Client: My target is the DUF695 domain-containing protein from an Emticicia species. The site combines an exposed strand edge with aromatic and acidic side chains. How can a minibinder satisfy that backbone and cover the greasy surfaces without stranding the charges?

Target, possibly a single domain: MTDKSIVAIIPYNPTEVWVFENGKPTELTTIEMDKIERLLEAYIREYNVPQLKRYNQWNEAFPKEHYKKEKFIIDLKRYKRQYVAIINAKGEKEVWINCFCSNPKYWEKYIVEVLDGGNCYFNLKINLTKDTYYDLMVN

Starting binder: VDLHDIDPAELEWRDEDGVYRAVVEDDEGVPHVAIRRRDPDDPDPEPPLVYVRLGRPLSPEKQARLDKILARLR

Here is the predicted structure of the unmutated complex.
Amino acid sequence: MTDKSIVAIIPYNPTEVWVFENGKPTELTTIEMDKIERLLEAYIREYNVPQLKRYNQWNEAFPKEHYKKEKFIIDLKRYKRQYVAIINAKGEKEVWINCFCSNPKYWEKYIVEVLDGGNCYFNLKINLTKDTYYDLMVN
Amino acid sequence: VDLHDIDPAELEWRDEDGVYRAVVEDDEGVPHVAIRRRDPDDPDPEPPLVYVRLGRPLSPEKQARLDKILARLR
């Protein structure tokens, strides 16, 4: 069951070309939203494996710096998500998932975009028809 | 607390060719530039379109994303 306190649906806006350059608007069912969350969890778990290794390596090399684990590892419990869904030219359903650990008041209506703010801000695209992802960008 | 909690009315906006920019610091003191569209007829303007951390060059991927975001202002 998708939690509305942490997930917002943002309608596709064709002027937001960095999200999707083209596509047709579509809606997401409860089943599709549950699938998105399962896939997101799995993909971020994959991302975190090498990131944990990097965290350990940096702290071993620079122990006086006291690098924080949360600067390397994404713990999805700390993030809100925005979903933007389209039907692509092949008729496949795709979703852009925008994640952030901040709490802007406008997050349910407007895309939250911070560049170079660290792993508090990341996004990816999931093709729900193919069960694949691409364009993972950790800002 | 985070940079999004700062009231936009408290920021010092500069109007550069219809694009509003303001410097804002996050809770660690790291400066960012907030960028929004100028809309003189809108009594309830949209939030900043993007925040960009200052102090180092963006990677090419992030710069390309910024360029696409800024193109919306044109």

Consultant: Every structure and outcome here is a computed prediction, with no assay behind it. Initially, the binder's fourth strand pairs with target Glu113 and Leu115. Its helix lies across target Trp18 and Met137, and its loops reach target Tyr106, Tyr110 and Asp116.

Client: The first trial is Glu28→Ile/Arg65→Leu. Glu28 forms a salt bridge with target Lys71. Arg65 rests on target Trp18 and Met137, pairs with Glu113 and hydrogen-bonds to Asn123.

Consultant: This is expected to reduce affinity sharply, and no reliable pose emerges. Neither replacement can hydrogen-bond through its side chain, which may matter, but the two effects cannot be separated.

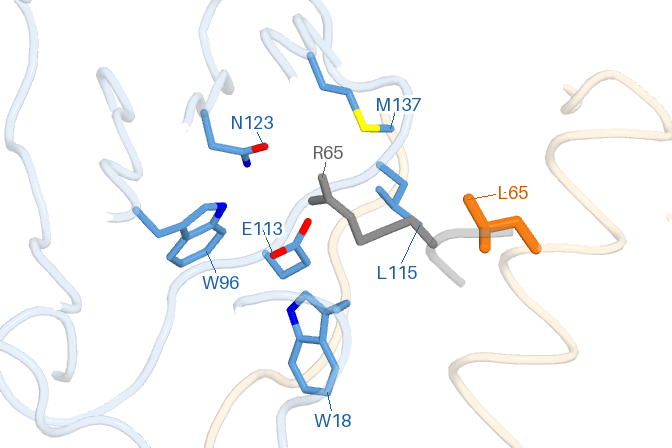
Arg65→Leu, overlaid on the earlier pose near target Trp18, Glu113 and Asn123, with the old side chain gray, the new one orange and target residues blue. These views use one predicted model apiece and draw its polar contacts as dashes; a bond that most other predictions lack is treated as absent in the text.

Client: What about Glu46→Trp/Arg56→Gln/Lys62→Ala? Glu46 touches target Tyr110, both basic residues pair with target Asp116, and Lys62 also holds target Asn139.

Consultant: A large loss of affinity is expected, with the binder's placement uncertain. Removing both positive partners of Asp116 together is a plausible cause.

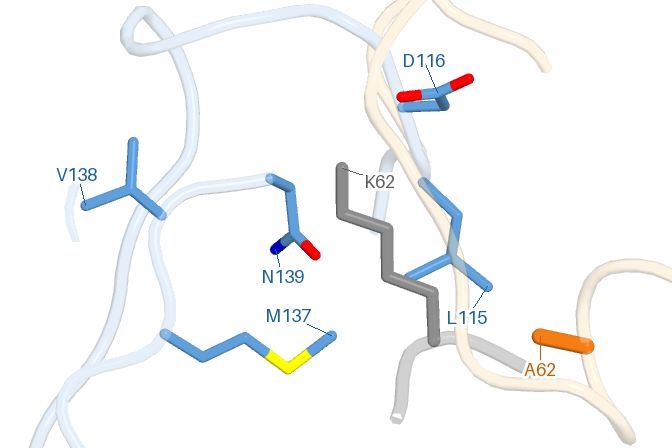
Lys62→Ala, overlaid on the earlier pose near target Asp116 and Asn139.

Client: Take Val33→Ala/Glu46→Val/Tyr51→Phe. Val33 has no stable target contact, Glu46 meets target Tyr110, and Tyr51 covers target Val114 while its backbone pairs with Glu113 and Leu115.

Consultant: These are expected to enhance affinity, and the variant becomes the current lead. Phe51 keeps the same contacts, while Ala33 and Val46 make no lasting ones. Binder Pro48 settles against target Tyr106 and Tyr110, and binder Asp2 lets go. Dropping the hydroxyl may suit nonpolar Val114, though no mutation is isolated.

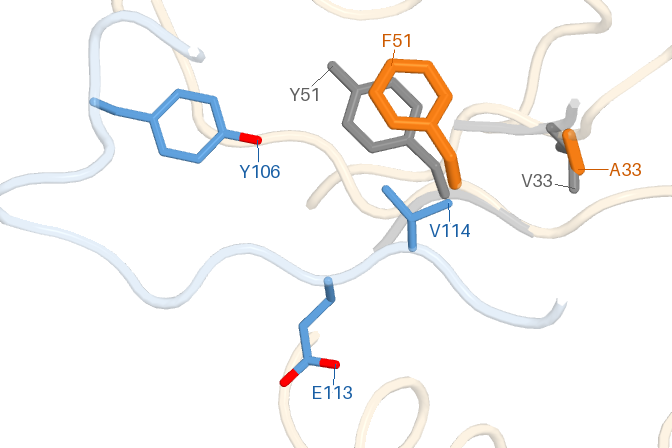
Tyr51→Phe and Val33→Ala, with target Tyr106, Glu113 and Val114.

Client: And Phe51→Met/Arg56→Phe/Arg65→Lys? Phe51 covers target Val114, Arg56 pairs with target Asp116, and Arg65 contacts target Trp18, Met137 and Asn123.

Consultant: Expect much lower affinity. Met51 preserves the strand pairing, but Phe56 loses touch with the target. Lys65 forms a salt bridge with Glu113 while giving up Asn123 and Met137, so positive charge alone seems a poor substitute for arginine's reach.

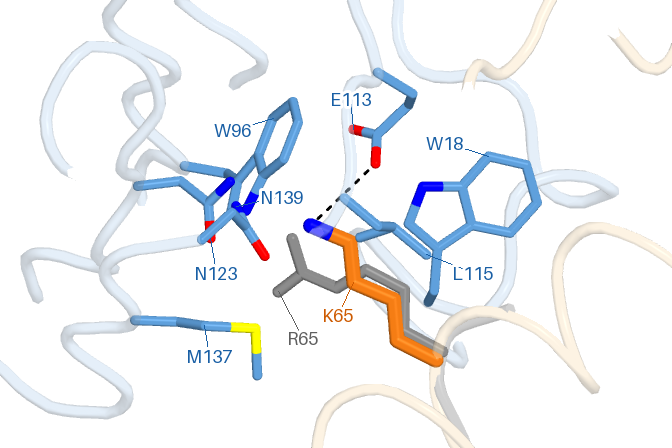
Arg65→Lys among target Trp18, Glu113, Asn123 and Met137.

Client: How does His32→Tyr/Leu49→Asp fare? His32 has no persistent contact, and Leu49 makes a backbone hydrogen bond to target Tyr106.

Consultant: The pair is expected to enhance affinity and is carried forward. Tyr32 lies against target Val114 and Gly117, while Asp49 only grazes target Glu113. Binder Pro47 replaces Pro48 against the target's tyrosines. Glycine leaves backbone exposed for a flat ring to cover, which may explain the gain, although Asp49 could contribute.

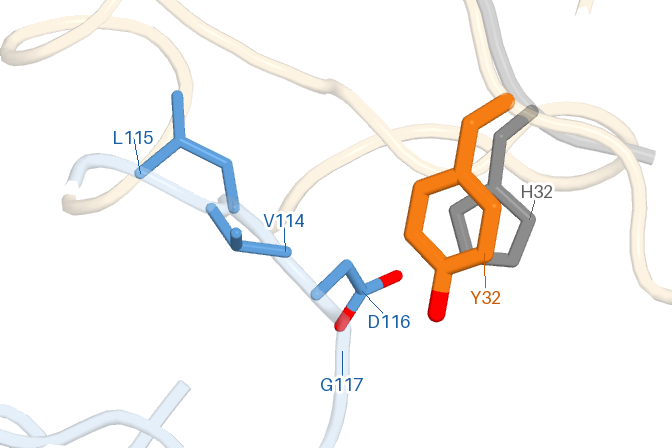
His32→Tyr beside target Val114 and Gly117.

Client: Consider Phe51→Leu/Arg53→Tyr/Leu58→His. Phe51 and Arg53 pair with the target strand, Phe51 covers its Val114, and Arg53 and Leu58 touch its Asp116.

Consultant: This combination is expected to reduce affinity greatly. The pairing survives and His58 hydrogen-bonds to Asp116, but packing on target Gly117, Leu115 and Met137 is lost elsewhere. The new hydrogen bond apparently cannot offset a looser fit.

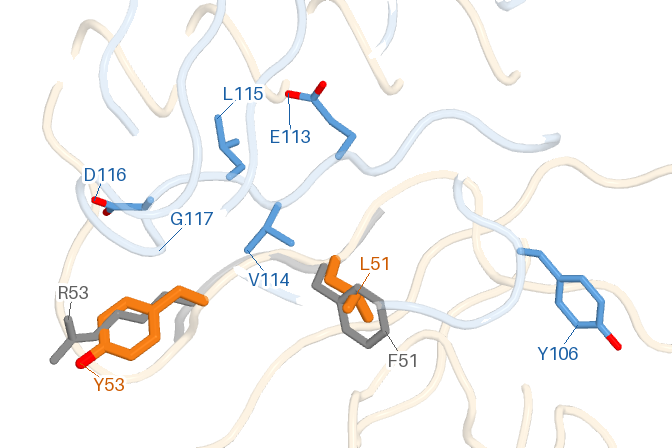
Phe51→Leu and Arg53→Tyr along target Glu113 to Gly117.

Client: What of Phe51→Tyr/Glu61→Asp/Ile69→Tyr? They currently touch target Val114, Met137, and Trp18 with Glu113, respectively.

Consultant: Affinity is expected to fall. Those contacts persist, and Tyr69 adds a hydrogen bond to Glu113. However, binder Arg65 leaves Trp18 and binder Arg72 loses its hydrogen bond to target Thr15, perhaps because the larger ring crowds the helix face.

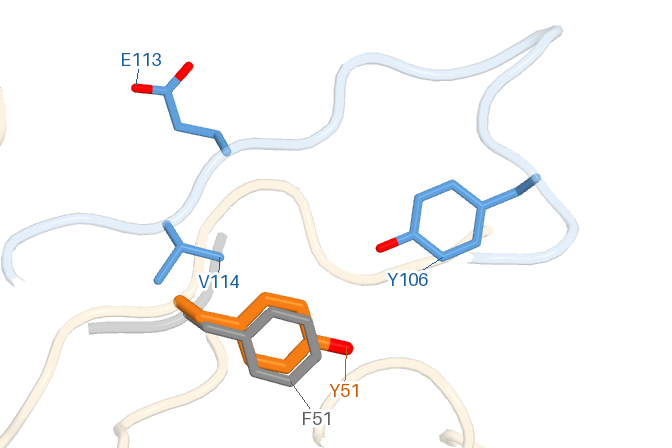
Phe51→Tyr near target Tyr106, Glu113 and Val114.

Client: Now Leu58→Pro/Glu61→Phe/Arg72→Leu. Leu58 touches target Asp116 and Glu61 target Met137. Arg72 lies along target Thr15, Glu16 and Trp18, hydrogen-bonding to Thr15.

Consultant: A steep drop in affinity is expected. Phe61 and Leu72 still pack, but the Thr15 hydrogen bond disappears. Pro58 hardly reaches Asp116, and binder Arg56 loses its salt bridge there, suggesting that proline reshapes the loop.

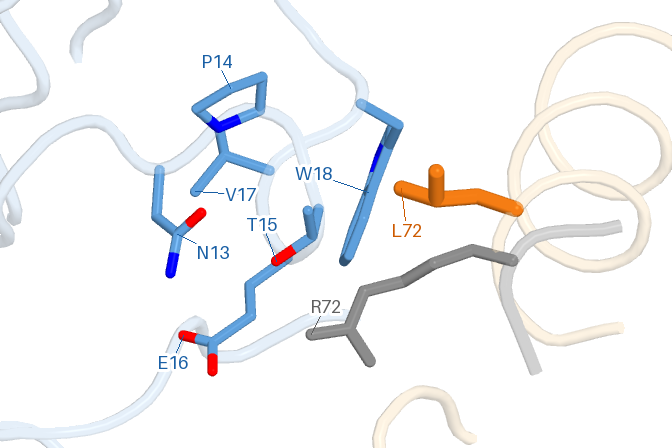
Arg72→Leu beside target Thr15, Glu16 and Trp18.

Client: What happens with Tyr20→Glu/Asp42→Pro/Pro43→Asp? None of these residues makes steady contact with the target.

Consultant: They are expected to enhance affinity, and this variant takes over as the current lead. The replacements also stay off the target, yet binder His4 gains hydrogen bonds to target Ser102, Tyr106 and Tyr121. The effect is presumably indirect, and the contacts do not reveal how it arises.

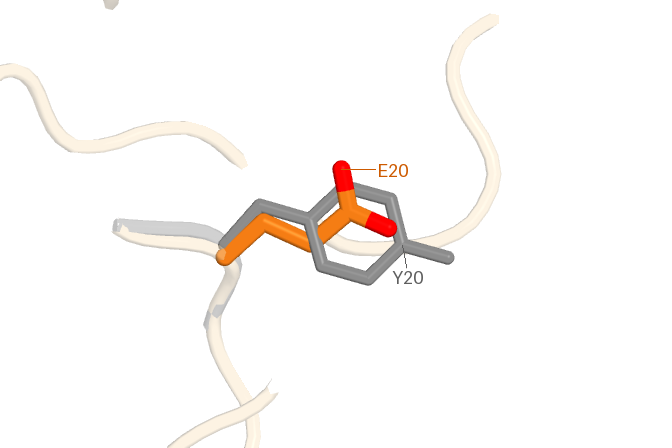
Tyr20→Glu, with no target residue close enough to draw.

Client: How about Pro47→His/Leu58→Phe? Pro47 sits against target Tyr106 and Tyr110, and Leu58 against target Asp116.

Consultant: That is expected to reduce affinity. Both retain their partners and Phe58 also reaches target Leu115, but binder His4, Val46 and Lys62 each lose some packing. Larger rings may displace their neighbours.

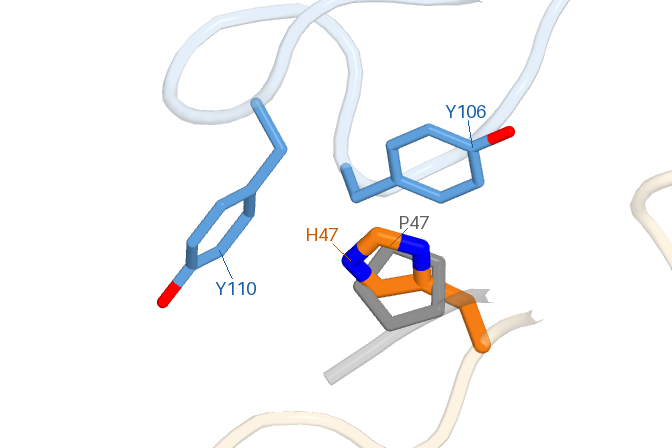
Pro47→His against target Tyr106 and Tyr110.

Client: Then there is His4→Phe/Tyr32→Ala/Val46→Arg. His4 hydrogen-bonds to target Ser102, Tyr106 and Tyr121. Tyr32 covers target Val114 and Gly117, and Val46 touches target Tyr110.

Consultant: Expected affinity drops heavily, and no dependable complex is predicted. Phenylalanine lacks histidine's hydrogen-bonding nitrogens and alanine covers far less surface than tyrosine, so either could be responsible.

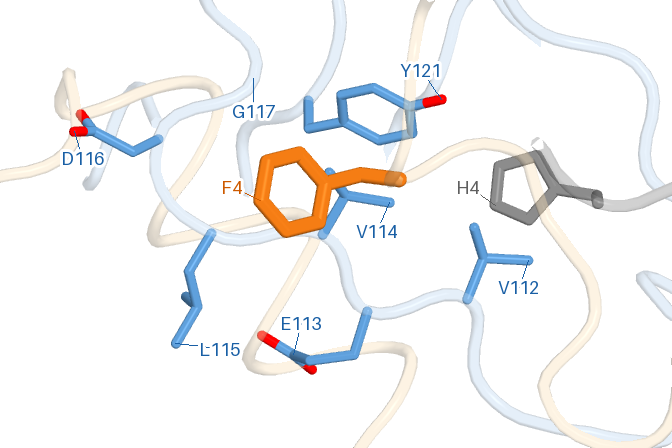
His4→Phe, overlaid on the earlier pose, with target Val112 to Gly117 and Tyr121.

Client: And His4→Phe/Phe51→Leu/Val52→Lys? His4 has those same partners, Phe51 covers target Val114, and Val52 meets target Leu115.

Consultant: These too are expected to reduce affinity severely, leaving the pose unresolved. Besides removing the histidine's hydrogen bonds, they would put a charge against nonpolar Leu115, which is probably costly.

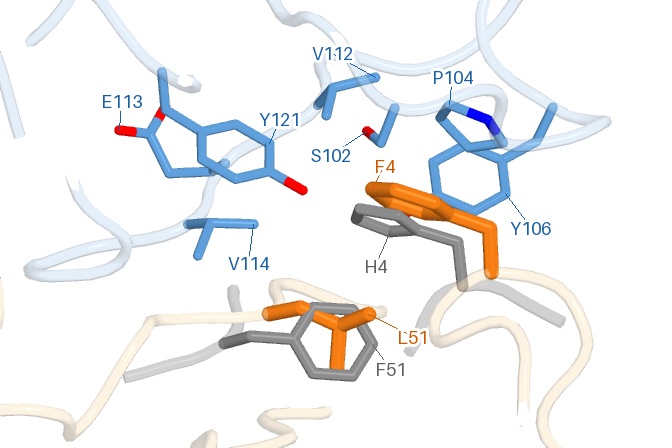
His4→Phe and Phe51→Leu, overlaid on the earlier pose near target Ser102, Tyr106, Val114 and Tyr121.

Client: Take Asp5→Glu/Tyr32→Ile/Lys62→Asn. Asp5 brushes target Asn103 and Tyr32 covers target Val114 and Gly117. Lys62 pairs with target Asp116, touches Met137 and hydrogen-bonds to the Asn139 backbone.

Consultant: Far weaker binding is expected, without a trustworthy pose. Asparagine is likely too short to span lysine's partners, and branched isoleucine may fit poorly where a flat ring lay.

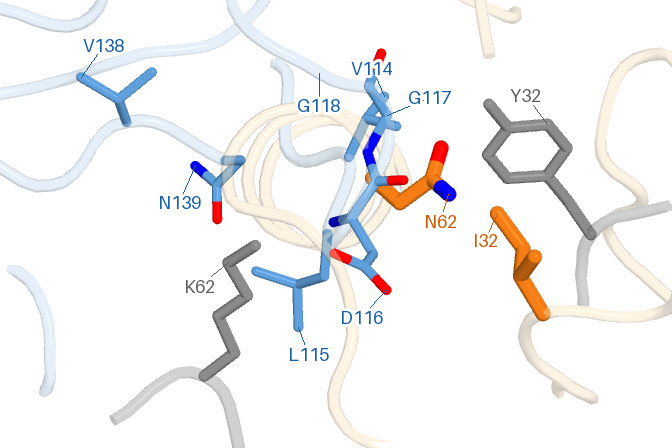
Lys62→Asn and Tyr32→Ile, overlaid on the earlier pose near target Val114, Asp116, Gly117 and Asn139.

Client: What about Asp5→Thr/Phe51→Pro/Arg72→Met? Asp5 skims target Asn103, and Phe51 pairs with the target strand. Arg72 hydrogen-bonds to target Thr15 and forms a salt bridge with Glu16.

Consultant: The expected reduction in affinity is large, and the binder finds no convincing placement. Proline has no backbone NH to donate, so it probably disrupts the strand pairing. Methionine also forfeits arginine's polar contacts.

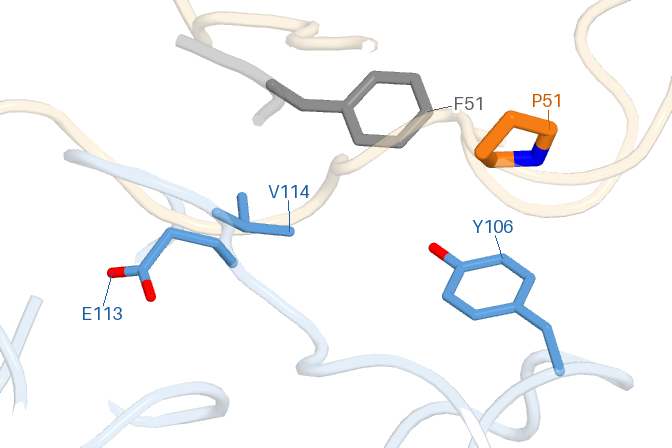
Phe51→Pro, overlaid on the earlier pose near target Glu113 and Val114.

Client: How does Arg65→Tyr/Lys68→Ile do? Arg65 contacts target Trp18, Met137, Glu113 and Asn123, and Lys68 rests on target Val17 and Trp18.

Consultant: Affinity is expected to stay about the same, so the current lead stands. Tyr65 hydrogen-bonds to Trp18 and Glu113 and also lies against target Leu115 and Met137. Ile68 scarcely meets Trp18, and binder His4 loses some bonding. A large, polar-tipped residue can apparently stand in for Arg65, though gains and losses may cancel.

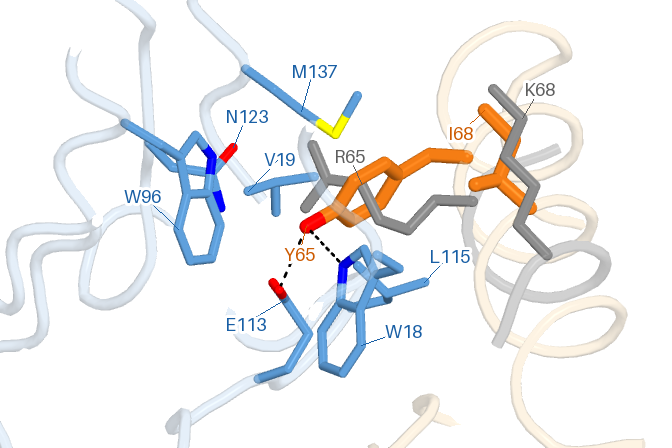
Arg65→Tyr and Lys68→Ile around target Trp18, Glu113 and Met137.

Client: And Asp2→Ser/Arg56→Asn? Asp2 lightly touches target Ser102 and Asn103, while Arg56 pairs with target Asp116.

Consultant: Little change in affinity is expected, and the pair is not kept. Ser2 has no stable contact and Asn56 only brushes Asp116. That salt bridge seems dispensable, perhaps because binder Lys62 still balances the charge.

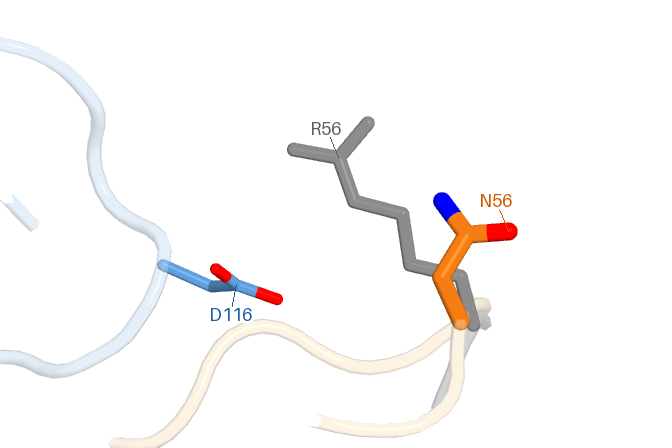
Arg56→Asn beside target Asp116.

Client: Consider Tyr32→Leu/Asp44→Glu/Ile69→Phe. Tyr32 covers target Val114 and Gly117, Asp44 grazes target Tyr110, and Ile69 sits against target Trp18 and Glu113.

Consultant: This is expected to reduce affinity substantially, with no credible pose. Losing the ring at position 32 or crowding position 69 would each fit earlier trials, but neither is tested alone.

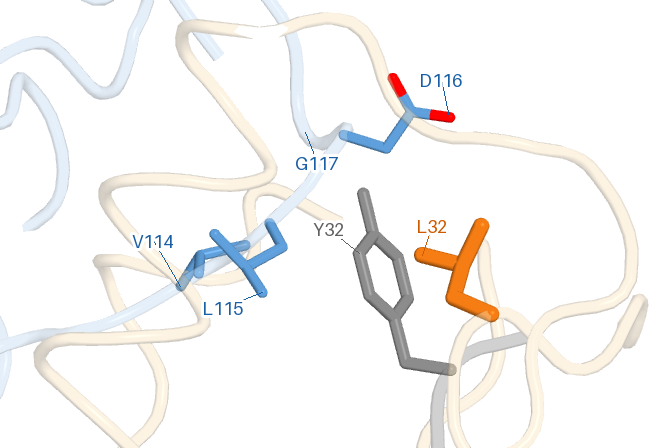
Tyr32→Leu, overlaid on the earlier pose near target Val114 and Gly117.

Client: What of Val46→Leu/Leu58→His/Arg72→His? Val46 touches target Tyr110, Leu58 touches target Asp116, and Arg72 engages target Thr15, Glu16 and Trp18.

Consultant: Lower affinity is expected. Leu46 keeps its contact, His58 hydrogen-bonds to Asp116, and His72 bonds to the Thr15 backbone. The salt bridges to Glu16 and from binder Arg56 vanish, along with some helix packing, and together these losses probably outweigh the new bonds.

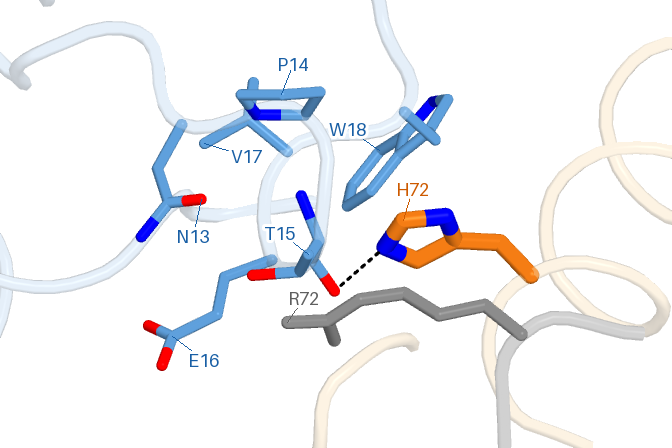
Arg72→His beside target Thr15, Glu16 and Trp18.

Client: Which design comes out best overall?

Consultant: The one carrying Tyr20→Glu/His32→Tyr/Val33→Ala/Asp42→Pro/Pro43→Asp/Glu46→Val/Leu49→Asp/Tyr51→Phe. Its interface is confidently modelled, and its expected affinity is far above the starting binder's.

Its sequence is: VDLHDIDPAELEWRDEDGVERAVVEDDEGVPYAAIRRRDPDPDDPVPPDVFVRLGRPLSPEKQARLDKILARLR

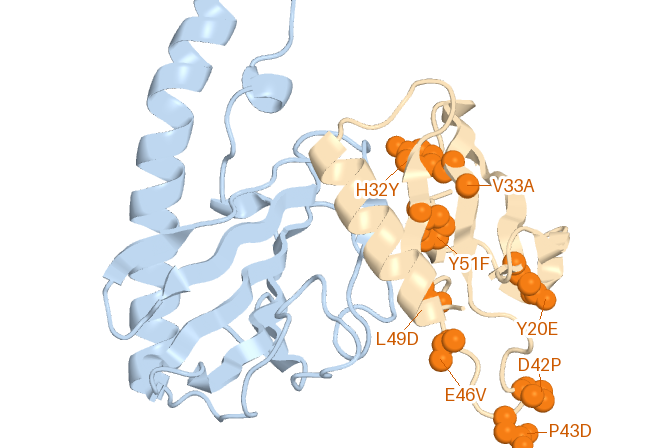
The whole final complex, with the target pale blue, the binder pale orange and side chains that differ from the start as orange spheres.

Client: So what does this target want from a binder?

Consultant: The predictions favor a strand whose positions 51 and 53 pair with the backbone of target Glu113 and Leu115. Binder Phe51 and Tyr32 lay flat rings on target Val114, while nonpolar Val50, Val52 and Leu66 cover target Leu115. In the loops, the predictions favor hydrogen-bonding His4 near target Ser102, Tyr106 and Tyr121, and compact Val46 and Pro47 against target Tyr110.

On the helix, they favor long, basic Lys62 and Arg72 facing target Asp116 and Glu16, with Ile69 on target Trp18. Position 65 appears to need size and a polar tip, as in arginine or tyrosine, whereas the charge at 56 looks optional.

Since mutations always come in groups, the cautions are inferences. The predictions argue against proline at 51, a charge at 52, aliphatic residues at 32, phenylalanine at 4, rings at 58 or 69, and short, neutral residues at 62.